Student: The target is an S-protein homolog from Brassica: MNRLIAFMFISAMFFGLNEACKKNIVMISNQLYSSRGNLLIECSDNKGKFSSNLLSFDASPFIISFSDYRWPKETRWDCTISHGENNKFYYDLQVYHANFQRCGQFRSWIAKDDGIWFTESYEDPAGFVLPWKTRT

The starting binder is a nanobody: QVQLVESGGALVQPGGSLRLSCAASGRTSDIYFMRWYRQAPGKEREWVAYIDVIRGGTLYEDSVKGRFTISRDDARNTVYLQMNSLKPEDTAVYYCAASLAGETDNSLYWGQGTQVTVSS

Predicted structure:
């Protein structure tokens, strides 16, 4: 067994904890405090898995729970997130990406009036990352 | 199957405190997320609190932040909602809900609810 493959297996066991690799989570929250409108969420991964929701203001967050594909296949989730009349405010964004299998990853995306905010931790405050785009 | 039983609902005075319990049984090892919801008379059911049972992270609806705390006891498969500084508008039936792991499906298992009444 080559050393690189053995190292990757050992590293995965240390990060996996216990006997099972914890699933990853992508979380999307609706914090559109000005409009209090709905957030349309449409997501897909790089193998065609699809998940969508019309998320009410301040509702329980929308969650995608998944395992990464085995190396060498990447894992990618992309979402279109829309709000406003006729969904005129939007963003098409990659909400998750991994080049190799990880365990227990967390990505939290928050739709606010000024745009999209992001954190990788429940504990850390989210930061502004993207302004809304407008459809013509 | 997952079974959820809420308990601890009562009549309390404004400003009082109450702790609700949600006991889970059945396929409890498959539960990834636990939530509390409430439904006031004549209103739609609304989310109150959320706990990630894998990572311990918690989230709260704005009107309860700083007053309510969700917590978990893994040894007893039980989730709690500690409610402090209770107000009349907190009067509702409180429901516990559980999510099993799913890549594209967040289906919820529901308890039967427990009544909380806040009045003088």

Tutor: All structures and binding effects here are computed predictions rather than laboratory measurements.

Student: The first step is D52E. Binder D52 hydrogen-bonds to and rests against target Y122. Does this mutation strengthen predicted binding?

Tutor: No, predicted binding gets far weaker, so the starting design remains the reference, our best so far. E52 keeps both interactions and reaches target I25, which binder R55 stops touching. The longer side chain may crowd that arginine.

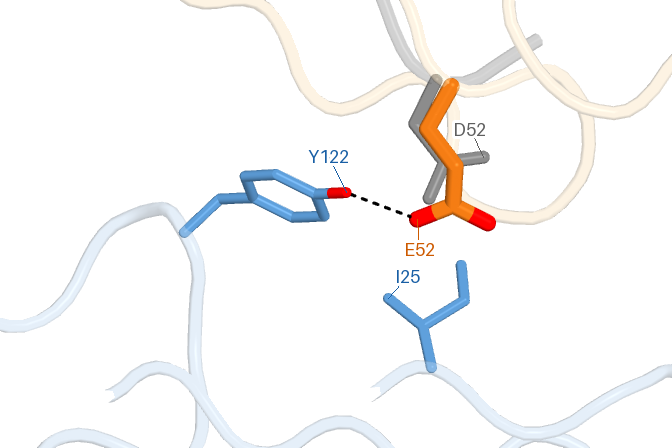
Binder mutation D52E, with the old side chain gray, the new one orange, and target I25 and Y122 blue. Each close-up shows one of several predicted models, with close polar atoms joined by dashes; the text follows the consensus of the predictions, so the two can differ.

Student: Binder R55 hydrogen-bonds to the target backbone at K23, G104 and Q105 and lies against I25, G104 and Y122. Binder T104 grazes target S51. Would R55H with T104V hurt the modelled grip?

Tutor: Yes, it is expected to weaken binding. H55 keeps the packing and adds target F106, but hydrogen-bonds only to G104. V104 meets target S51 and I64. The lost hydrogen bonds may be responsible, though neither mutation is isolated.

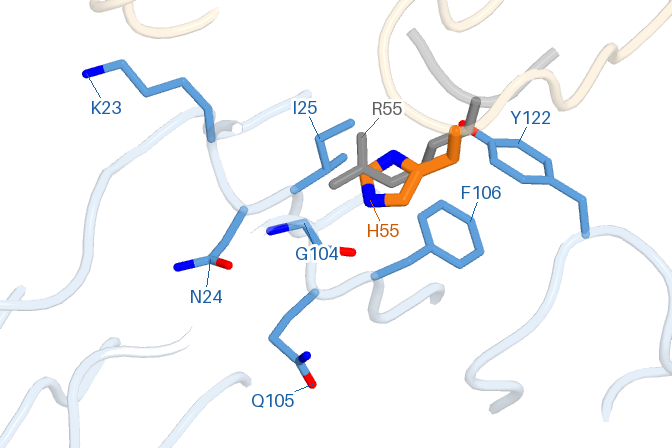
R55H amid target K23, I25, G104, Q105, F106 and Y122.

Student: Should R55L, replacing that same backbone-bonding arginine, be considered a downgrade from the reference?

Tutor: Yes, a large predicted downgrade. No reliable bound arrangement emerges, plausibly because leucine's side chain cannot donate hydrogen bonds.

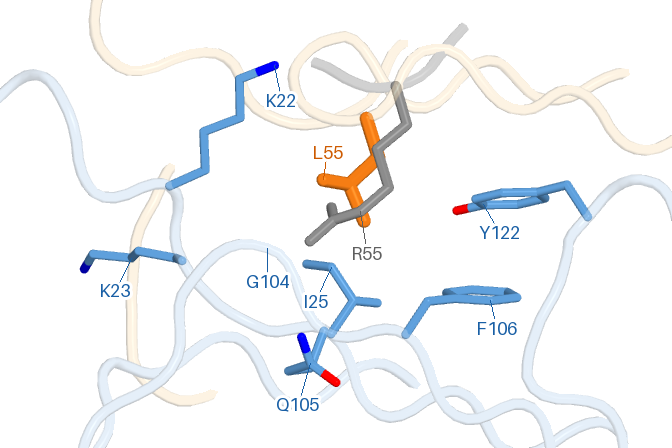
R55L near target K23, G104, Q105 and Y122.

Student: Binder G57 just brushes target Y122. Comment on whether G57D favours or disfavours predicted binding.

Tutor: It strongly disfavours predicted binding. The binder's placement becomes uncertain, so I can only infer that this CDR2 position needs glycine's small size or backbone freedom.

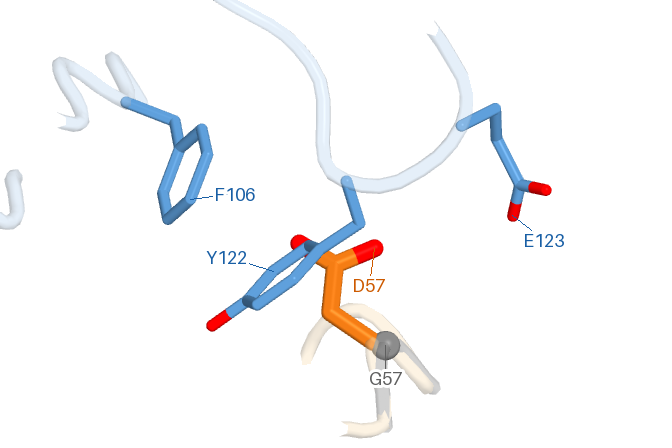
G57D overlaid on the reference pose, with target F106, Y122 and E123.

Student: Binder R35 hydrogen-bonds to target S60. Does R35Q strengthen computed binding?

Tutor: Yes, computed binding strengthens, and this becomes the reference. Q35 keeps the bond, binder Y32 shifts from target K23 to S65, and binder D62 settles against target D58. A shorter, neutral partner may suit the serine better.

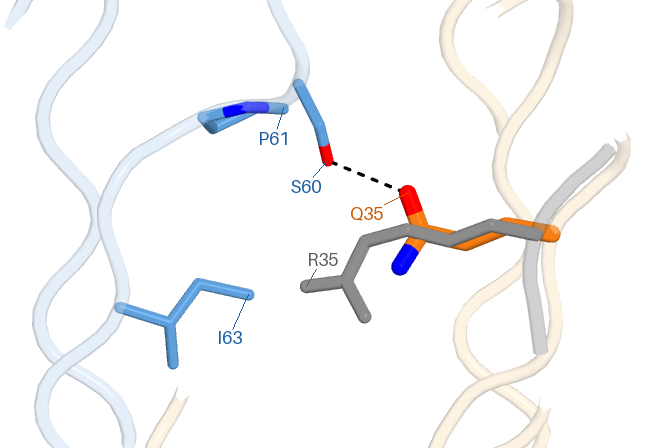
R35Q beside target S60, P61 and I63.

Student: Binder R55 now bonds to the backbone of target K23 and G104, while binder G57 still skims target Y122. Would R55V with G57H hurt the predicted grip?

Tutor: Yes, predicted binding weakens greatly, with no dependable pose to inspect. Both positions have already fared badly when changed alone, so either mutation could be responsible.

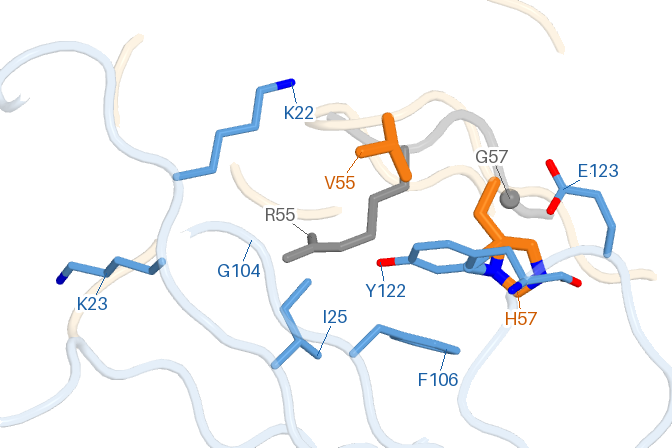
R55V and G57H with target K23, G104 and Y122.

Student: Binder D105 has no lasting target contact. Is D105N a downgrade?

Tutor: No, it is predicted to be a lateral move, and is not kept. N105 grazes target I63. Binder Y32 returns from target S65 to K23, and binder D62 loses its packing against target D58. These exchanges may cancel out.

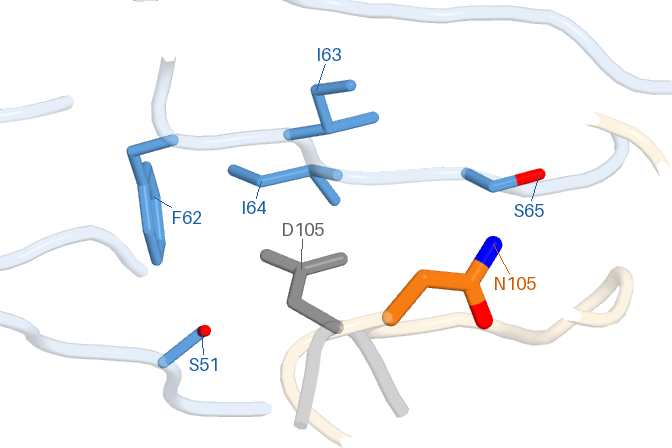
D105N near target S51, I63 and S65.

Student: Binder Y32 leans on target S65. Does Y32N favour or disfavour modelled binding?

Tutor: It is predicted to do neither, and the reference stands. N32 only brushes S65, suggesting that the ring contributes little in this design.

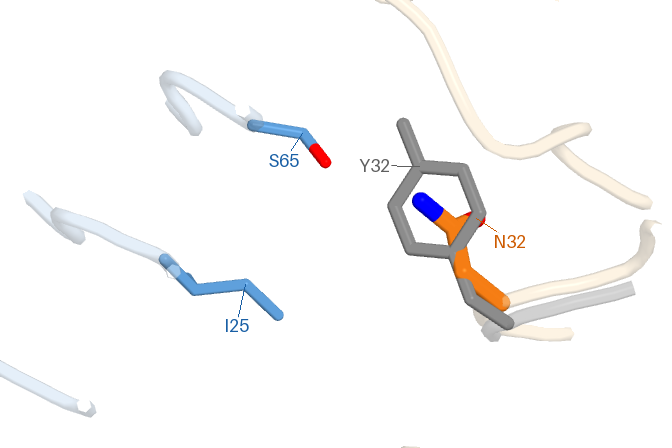
Y32N with target I25 and S65.

Student: Binder Y50 contacts target M27, I63 and Y122, hydrogen-bonding to the last, while binder E103 has no steady partner. Does Y50I with E103D strengthen predicted binding?

Tutor: Yes, predicted binding strengthens greatly, and both mutations join the reference. I50 only skims target S60, P61 and I63, while binder F33 gains target M27. D103 forms a salt bridge with target K49 and a backbone-to-backbone hydrogen bond with target S65. The shorter acid may seat CDR3 against the target's strands, and the smaller isoleucine may make room for F33, but the credit cannot be divided.

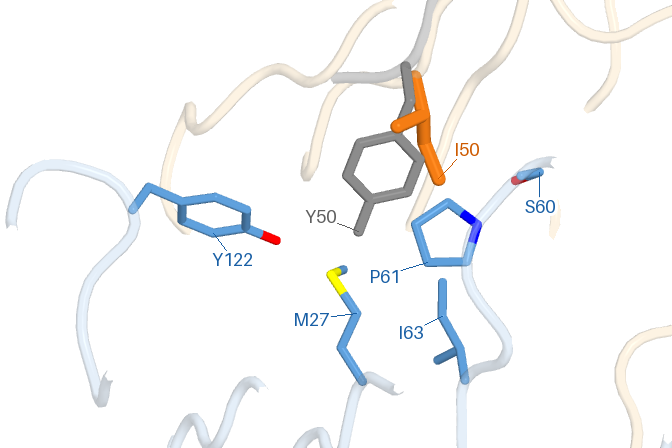
Y50I among target M27, S60, P61, I63 and Y122.

Student: Binder G57 remains in faint contact with target Y122. Would G57I hurt the computed grip?

Tutor: Yes, computed binding weakens sharply, and the binder cannot be placed reliably. Variants with acidic, aromatic and aliphatic residues here all suffer, which points to a need for glycine itself.

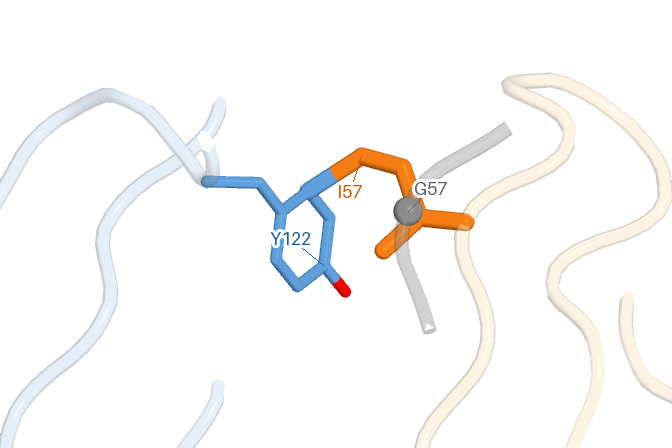
G57I beside target Y122.

Student: Binder F33 sits against target I25, M27 and I63. Should F33Y count as a downgrade?

Tutor: Yes, a predicted downgrade. The tyrosine keeps those contacts and hydrogen-bonds to target Y122, but binder R55 loses its bond to the backbone of target G104. A hydroxyl on this hydrophobic patch may cost more than its new bond repays.

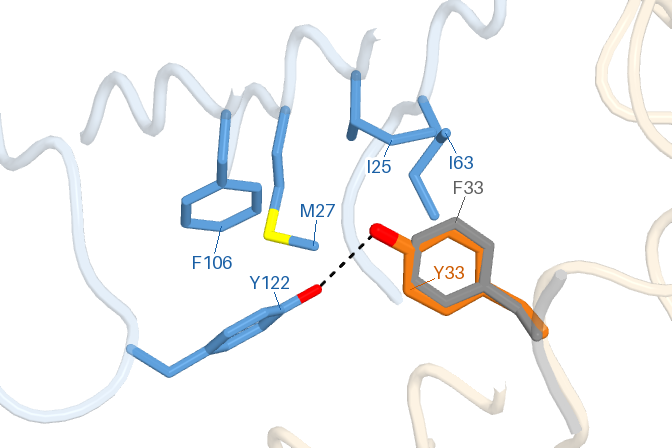
F33Y with target I25, M27, I63 and Y122.

Student: Binder F33 covers that patch, and binder N106 hydrogen-bonds to the backbone of target I63. Comment on whether F33V with N106G favours or disfavours predicted binding.

Tutor: The pair disfavours predicted binding. V33 reaches only target I63, G106 has no stable contact, and binder Y32 slips from target K23 to S65. Reduced hydrophobic cover and the missing hydrogen bonds could each contribute.

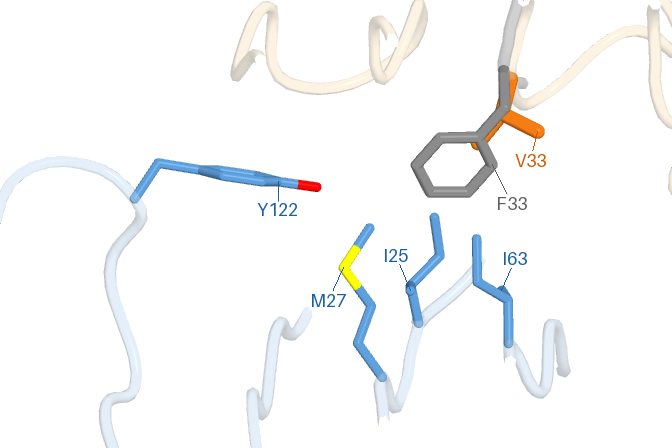
F33V with target I25, M27, I63 and Y122.

Student: Binder S99 makes no consistent target contact. Does S99E strengthen modelled binding?

Tutor: Yes, modelled binding strengthens, giving a new reference. E99 merely grazes target I63, but binder T104 gains a backbone hydrogen bond with target S65, binder D105 bonds to target S51, and binder N106 to target S65. The benefit is probably indirect, through the positioning of CDR3.

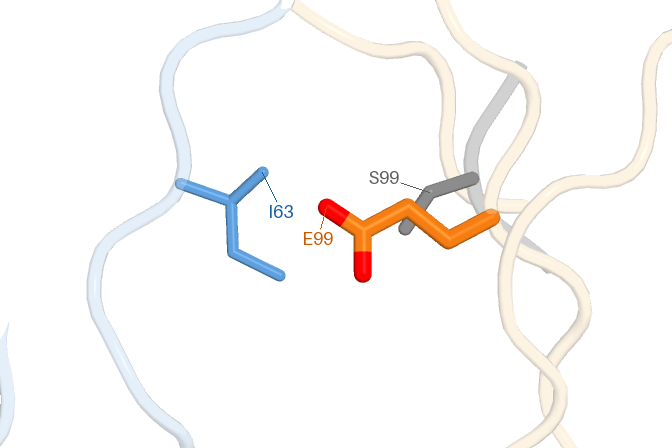
S99E near target I63.

Student: Binder R55 now bonds to the backbone of target G104 and Q105 and rests against target F106 and Y122. Would R55I hurt the expected grip?

Tutor: Yes, binding is expected to weaken greatly. I55 retains only Y122, and binder T104 loses its contacts with target S65 and W77. Hydrophobic bulk apparently cannot replace arginine's reach and hydrogen-bond donors.

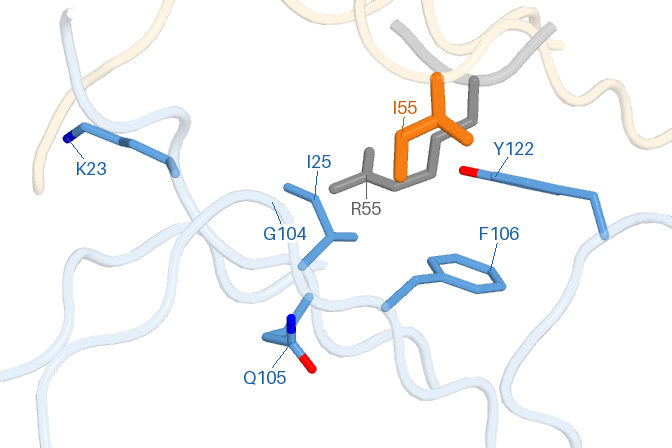
R55I amid target G104, Q105, F106 and Y122.

Student: Binder F33 still covers target I25, M27 and I63, and binder A101 lightly touches target K23 and S65. Is F33Y with A101T a downgrade?

Tutor: Yes, a large predicted downgrade, with no trustworthy pose. F33Y alone is less damaging, so threonine may add to the harm, although that comparison involves an earlier reference.

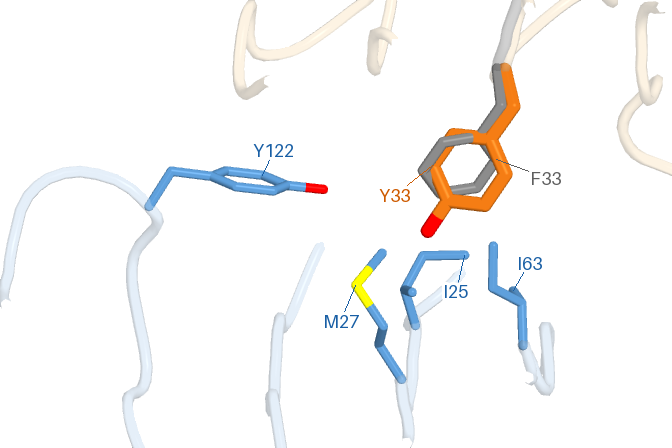
F33Y overlaid on the reference pose, with target I25, M27, I63 and Y122.

Student: Binder D52 still touches and hydrogen-bonds to target Y122. Does D52Y favour or disfavour computed binding?

Tutor: It strongly disfavours computed binding, leaving the bound arrangement uncertain. Since glutamate also fares badly, this spot may lack room for anything larger than aspartate.

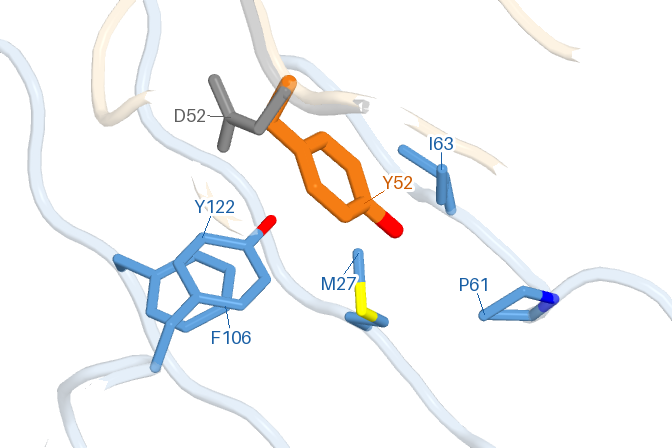
D52Y overlaid on the reference pose, with target M27, F106 and Y122.

Student: Binder T58 grazes target Y122. Does T58Y strengthen predicted binding?

Tutor: No, predicted binding gets far weaker. Y58 also just grazes Y122, so its own contacts do not explain this. Binder R55 regains target K23 and I25, but CDR3 loses contacts with target S51, S65 and W77, hinting at a wider shift.

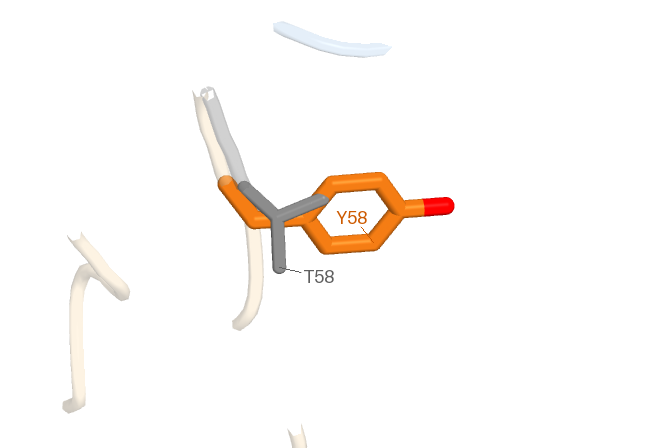
T58Y, with no target residue near enough to draw.

Student: Which design is best overall?

Tutor: The one carrying R35Q, Y50I, S99E and E103D, predicted to bind far better than the start: QVQLVESGGALVQPGGSLRLSCAASGRTSDIYFMQWYRQAPGKEREWVAIIDVIRGGTLYEDSVKGRFTISRDDARNTVYLQMNSLKPEDTAVYYCAAELAGDTDNSLYWGQGTQVTVSS

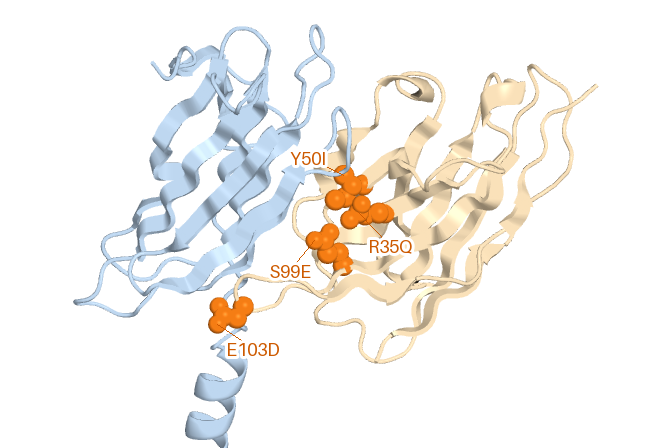
The final complex, with the target pale blue, the binder pale orange and the mutated side chains as orange spheres.

Student: What does this target want from a binder?

Tutor: The predictions favour phenylalanine at binder position 33 over target I25, M27 and I63, a short aspartate at 52 bonding to target Y122, and arginine at 55 reaching the backbone of target G104 and Q105. They prefer glutamine to arginine at 35, facing target S60. Binder W47 and D62 also contact the target around D58, but remain untested.

They also favour a CDR3 that hydrogen-bonds to target S51 and S65, apparently helped by binder E99, with binder D103 pairing with target K49, although D103's benefit is seen only alongside I50. They argue against replacing binder R55 or G57, enlarging position 52, putting tyrosine at 58, or adding a hydroxyl at 33.